The target is a phage protein from Henunavirus.

Target sequence: MATAKRVNKWVNEIIVQEMTCNGWEDSCAELTWKDARATKKDYQENGVSARIVERRTLNPDYIVLMFNVVVINKKTKEKVIMNSSPLTFEEANTMLSKITPHTWRTRKLEIV

Starting minibinder sequence: QSEIDAEDLIDQLIDLYVELQEVGDEIDDDEELEEEFEALSERYEELVELVNQQGDEDLIEIARYVRRAIRKVRRAFKKAKDDDDDSS

Modelled complex:
């Protein structure tokens, strides 16, 4: 199975804020610091107090890794998924640690 | 520099983690198991370089669990060797 490189979980946004009667409010987002500085300058030339802030936001395209905990019978090769719903790695690891190792079965994690 | 598919890297990290757990569960036998552990440790070092190139936070977290498993198994081998020395 071939897949593209995973997107970053967090994106860095460069926001130009303007001062309003309610305090600093987001006015626009820019792709580069150069553009943000130009926008800030434009606001200031028109009499608007402006500042630039950087903010990390969750990338809406980021797919969180989820796992199944699987037990395979070495003799029959039957596979049993132990969890009822996809687990985070931490949850899957906890469940894995509770499954007693035996010579007749293999335990492992699989990406959902 | 080699590029690896992110899902293939995840699969390899997970396989390595499980293999380390199995080695840790079986520490009673010495030479062959220790050779397997050293091979797994070397594979971890190769995978960690790829994880750092990817920069994915979830992959980095999984790699930290693998590193902890390596340290735990290594300590268990050292303890098993100390016990064998006392038997002579």

All structures and binding effects described here are predicted by computation, not measured in a laboratory.

## Mutant 1: A6S

A6S is computed to be unfavorable. A6, in the binder's first helix, rests against target R6. With the more polar serine, the binder cannot be placed reliably, so the cause is unclear. The starting design remains the parent sequence, the best so far and the basis for the next substitution.

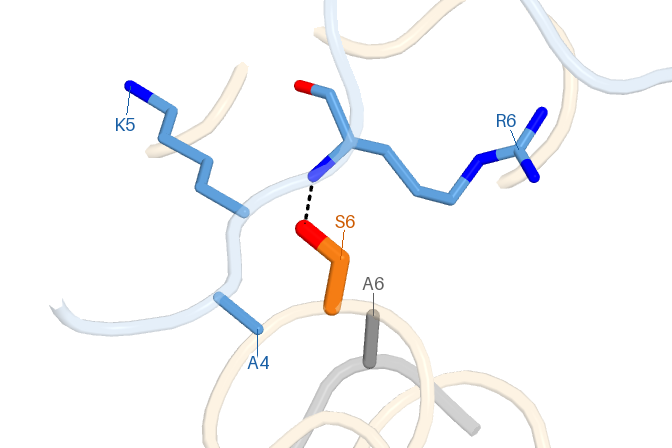
A6S beside target A4, K5 and R6, with the old side chain in gray, the new one in orange and target residues in blue. Here and below, any dashes link polar atoms that lie close in one sampled model; the text counts only contacts that most of the models share.

## Mutant 2: Q54M

Q54M gives a poorer predicted binder. Q54, in the binder's second helix, lies against target K5. Methionine replaces its amide with a greasy thioether, and the binding position becomes uncertain, leaving no contacts to interpret. Glutamine stays.

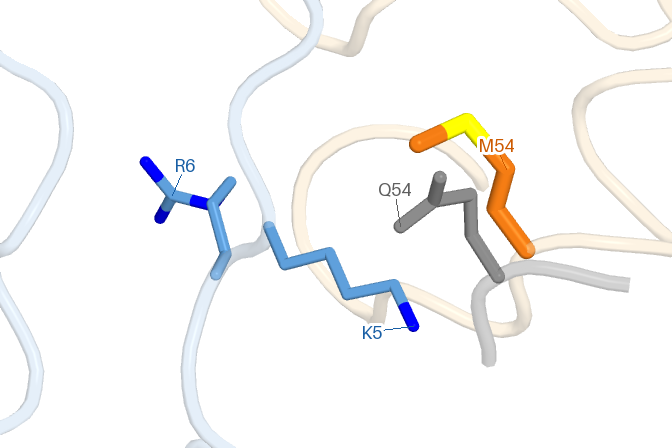
Q54M with target K5 and R6.

## Mutant 3: D58F

With D58F, the modelled interface deteriorates. D58, in the binder's third helix, forms a salt bridge with target K9, hydrogen-bonds to target Y62 and touches target L65. Phenylalanine can make neither polar interaction, which may be why no dependable complex emerges. It is discarded.

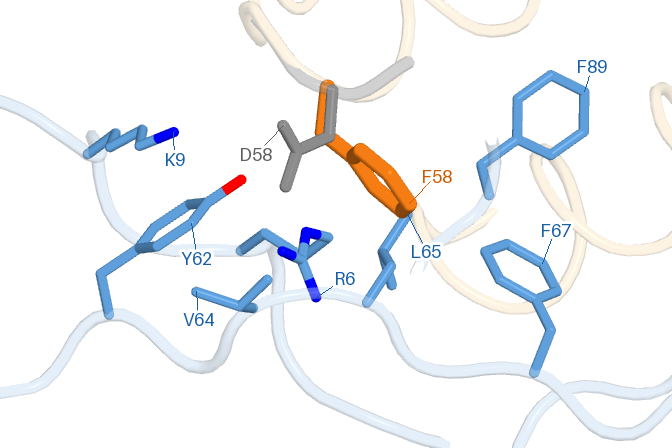
D58F laid onto the earlier pose, with target R6, K9, Y62, V64, L65, F67 and F89.

## Mutant 4: I10V

I10V is computed to be favorable. In the binder's first helix, I10 contacts target L65 and I111, whereas valine contacts target F67 and I111. Valine is still branched and hydrophobic but one carbon smaller, which plausibly fits these strand residues better. V10 joins the parent sequence.

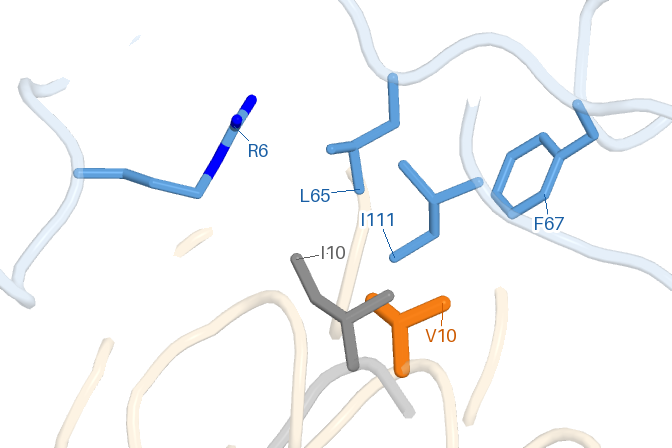
I10V with target R6, L65, F67 and I111.

## Mutant 5: I62M

The modelled interface deteriorates with I62M. I62, in the binder's third helix, leans on target F89, and methionine reaches target F67 as well. Elsewhere, binder D25 gains contact with target P101, while binder E7 loses target I111. The extra reach brings no net benefit, perhaps because methionine is more flexible. Isoleucine is retained.

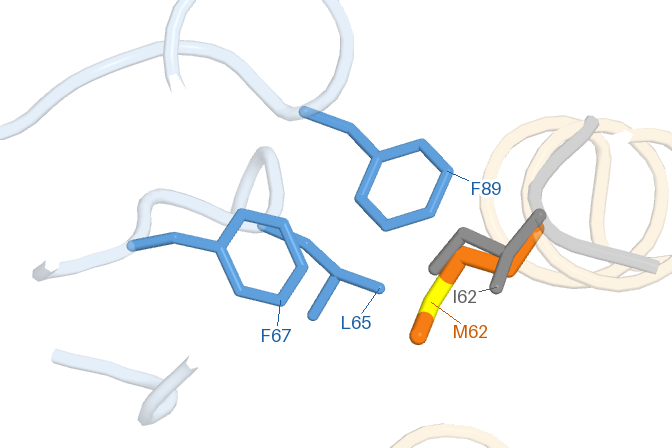
I62M with target L65, F67 and F89.

## Mutant 6: D56W

D56W makes a far poorer predicted binder. From the loop between the binder's second and third helices, D56 forms a salt bridge with target R6 and a hydrogen bond with target Y62. Bulky, neutral tryptophan probably cannot replace these interactions, and its complex is too uncertain to read. Aspartate stays.

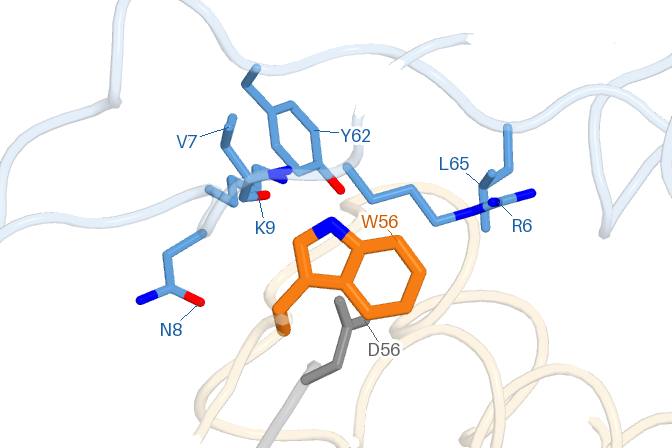
D56W with target R6, V7, N8, K9, Y62 and L65.

## Mutant 7: Y65L

The modelled interface improves with Y65L. Y65, in the binder's third helix, touches F89 and N93 on the target's helix. Leucine keeps F89 and trades N93 for L96, a natural hydrophobic partner.

The binder also shifts. Its E3 meets target A2, and its I4 forms hydrogen bonds with target A2 and T3, including a backbone pairing. Meanwhile, binder I14 leaves target F67 and binder Y17 leaves target N93. The gain may come from both the local fit and this new hold on the target's N-terminus. The parent sequence becomes I10V/Y65L.

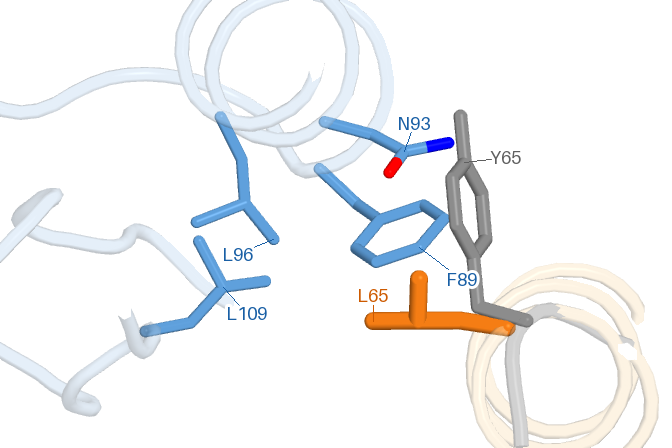
Y65L, with the old binder laid onto the new pose, beside target F89, N93, L96 and L109.

## Mutant 8: Q21H

Q21H is a poorer predicted binder. Q21, in the binder's first helix, hydrogen-bonds to the backbone of target R107, which histidine only grazes. Binder I14 regains target F67, but binder D25 loses target T103. A stiff ring seems less able than glutamine to reach that backbone, and Q21 is kept.

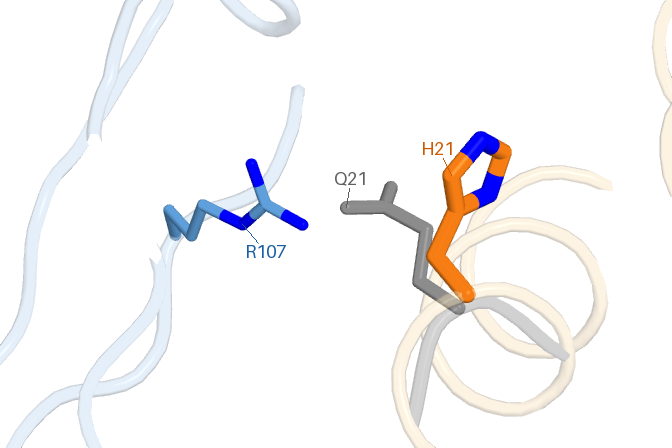
Q21H, with the old binder laid onto the new pose, beside target R107.

## Mutant 9: I62M

In the I10V/Y65L background, I62M is computed to be strongly unfavorable. Binder I62 now touches both target F67 and F89 on its own, and methionine leaves the placement unresolved. Both attempts suggest that a compact, branched side chain suits these rings better. The parent sequence is unchanged.

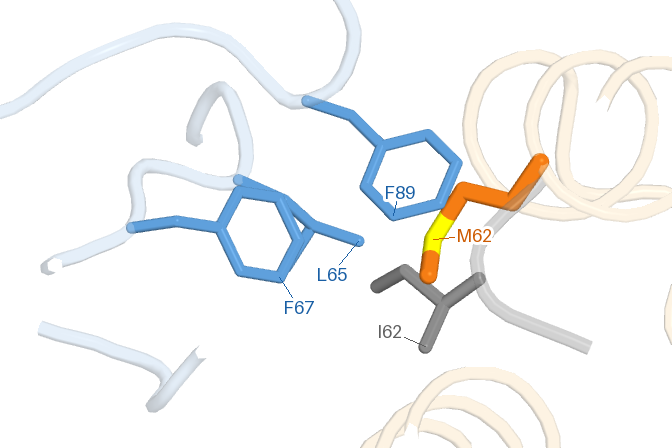
I62M with target L65, F67 and F89.

## Mutant 10: E61Y

With E61Y, the modelled interface deteriorates sharply. E61, in the binder's third helix, sits against target F89. Tyrosine might seem a good partner for that ring, yet it yields no trustworthy arrangement, and the contacts do not explain why. Glutamate stays.

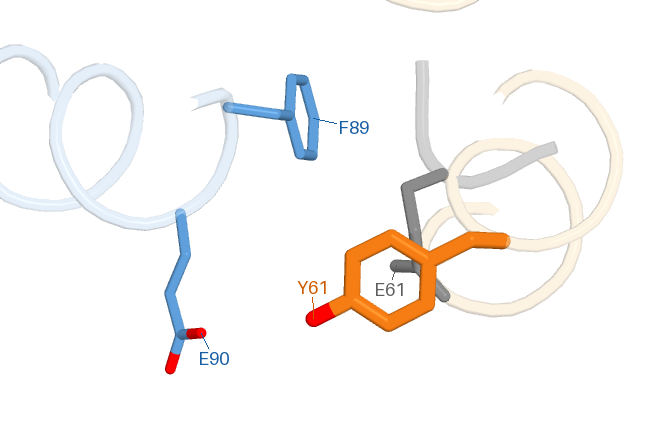
E61Y with target F89 and E90.

## Mutant 11: Q54Y

Q54Y yields a much poorer predicted binder. In the current parent sequence, Q54 touches target T3 and K5 and hydrogen-bonds to T3 and the backbone of A4 and R6. Tyrosine holds on to K5 and R6 but loses T3 and A4.

The binder shifts, and its E3 and I4 release target A2 and T3. Binder I14, D15 and Y17 gain interactions with target F67, K108 and N93, respectively, without making up the loss. The large ring may disturb the target's N-terminal segment, and it is not adopted.

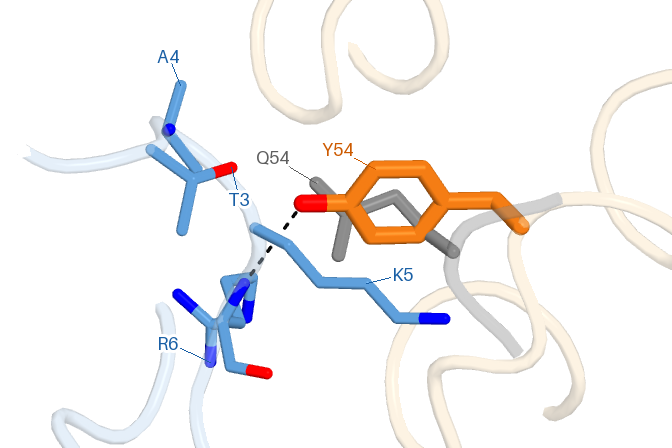
Q54Y with target T3, A4, K5 and R6.

## Mutant 12: D56M

D56M is computed to be highly unfavorable. Methionine removes the binder carboxylate that engages target R6 and Y62, and no reliable placement results. Since a flexible chain fares badly here just as tryptophan does, the lost charge and hydrogen bonding are likelier causes than bulk alone. D56 remains.

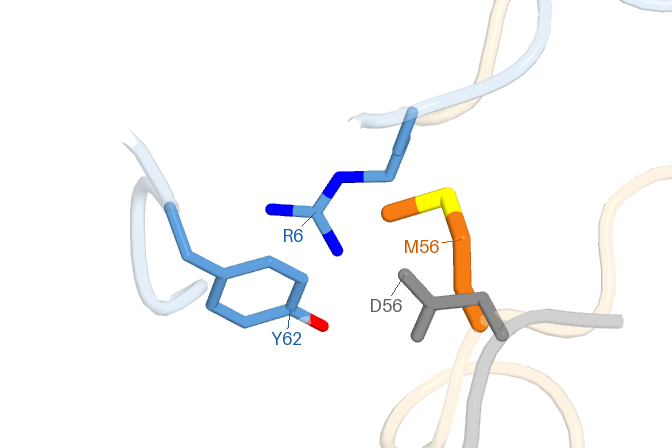
D56M laid onto the earlier pose, with target R6 and Y62.

## Mutant 13: L65H

The modelled interface deteriorates greatly with L65H. Binder L65 contacts target F89 and L96, while histidine keeps F89, loses L96 and hydrogen-bonds to target E90. The binder moves, gaining polar links to target K108, N93 and R6 but losing the hold of E3 and I4 on target A2 and T3. Like tyrosine, this polar ring appears less suited to the patch than leucine, which is kept.

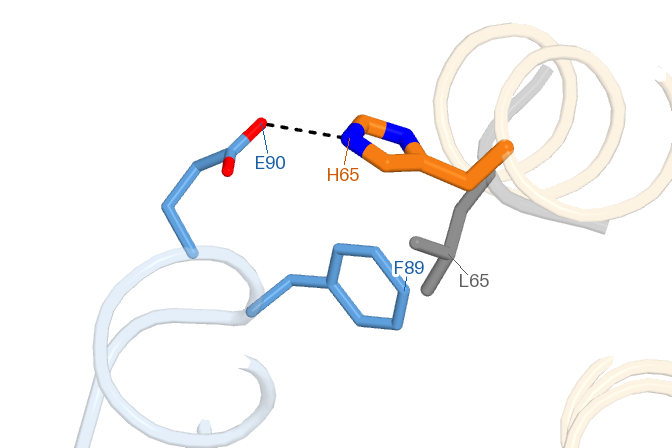
L65H, with the old binder laid onto the new pose, beside target F89 and E90.

## Mutant 14: L50H

L50H is a far poorer predicted binder. L50, in the binder's second helix, nestles against target M1 and A2, whereas histidine finds no lasting partner. The binder shifts and its E3 and I4 again let go, despite new salt bridges from binder E57 and D58 to target K9 and R6, respectively. Leucine probably provides a nonpolar seat for the target's N-terminus, and it stays.

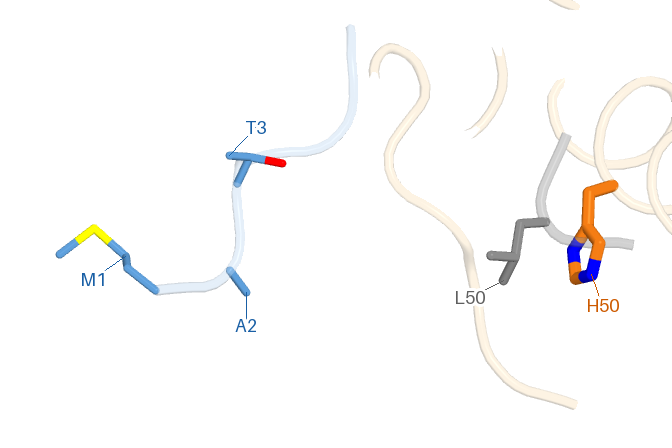
L50H with target M1, A2 and T3.

## Mutant 15: V10M

V10M is computed to be very unfavorable. Binder V10 fits against target F67 and I111, and with methionine the binding position is uncertain. Valine outperforms both methionine and isoleucine, suggesting that space here is limited. The parent sequence keeps V10.

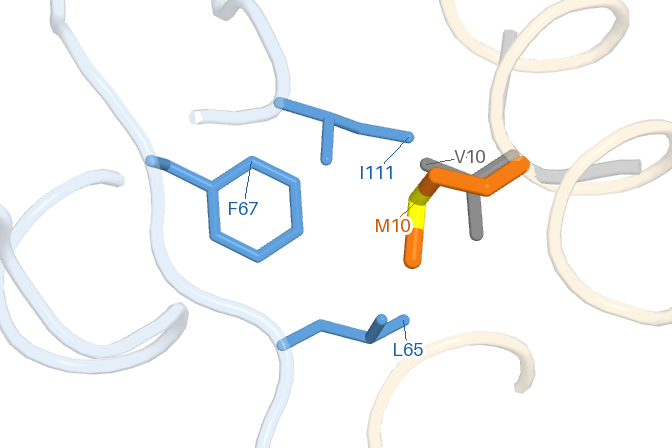
V10M laid onto the earlier pose, with target L65, F67 and I111.

## Mutant 16: Q54M

In the I10V/Y65L background, Q54M is a better predicted binder. Methionine gives up glutamine's hydrogen bonds to target T3, A4 and R6 and simply rests against T3. Binder L50 now touches T3 too, and binder Q53 hydrogen-bonds to it, although binder I4 loses its own hydrogen bond there.

The same substitution is unfavorable in the starting design, where position 54 does not contact target T3. Its benefit therefore seems to depend on the arrangement that arrives with Y65L, in which a flexible chain can settle beside T3 as tyrosine does not. M54 is carried forward.

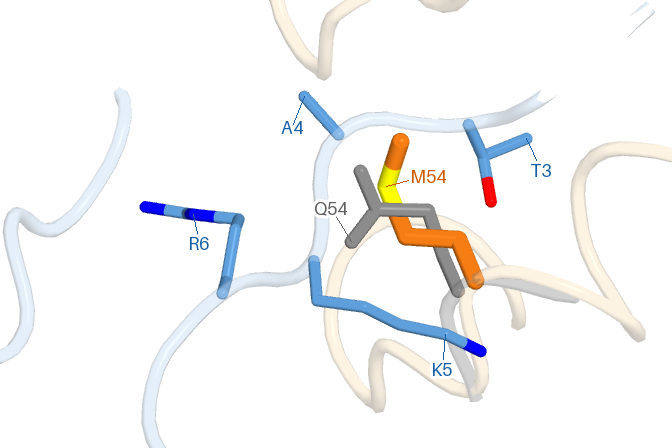
Q54M with target T3, A4, K5 and R6.

## The resulting design

The best design overall is I10V/Q54M/Y65L, a far better predicted binder than the starting design, with a confidently modelled interface.

Final sequence: QSEIDAEDLVDQLIDLYVELQEVGDEIDDDEELEEEFEALSERYEELVELVNQMGDEDLIEIARLVRRAIRKVRRAFKKAKDDDDDSS

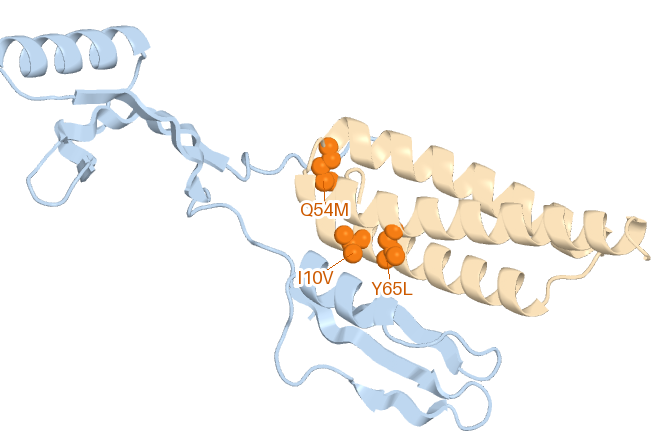
The whole final complex, with the target in pale blue, the binder in pale orange and side chains that differ from the start as orange spheres.

## What the predictions favor

Against the target's hydrophobic surface, the predictions favor compact aliphatic side chains: binder V10 against F67 and I111, binder I62 against F67 and F89, and binder L65 against F89 and L96. Longer chains at binder positions 10 and 62, and polar rings at 65, fare worse.

Around target R6, K9 and Y62, they favor carboxylates at binder positions 56 and 58 over hydrophobic replacements. Binder E57 also pairs with target R56, though its role is untested. At the backbone of target R107, binder Q21 is preferred to histidine.

At the target's N-terminus, they favor backbone pairing through binder I4, supported by leucine at 50 and, once that segment is engaged, methionine at 54. Histidine at 50 and tyrosine at 54 are best avoided, as are serine at binder position 6 and tyrosine at 61. Wherever a mutant loses this N-terminal hold, new salt bridges elsewhere do not rescue its predicted binding.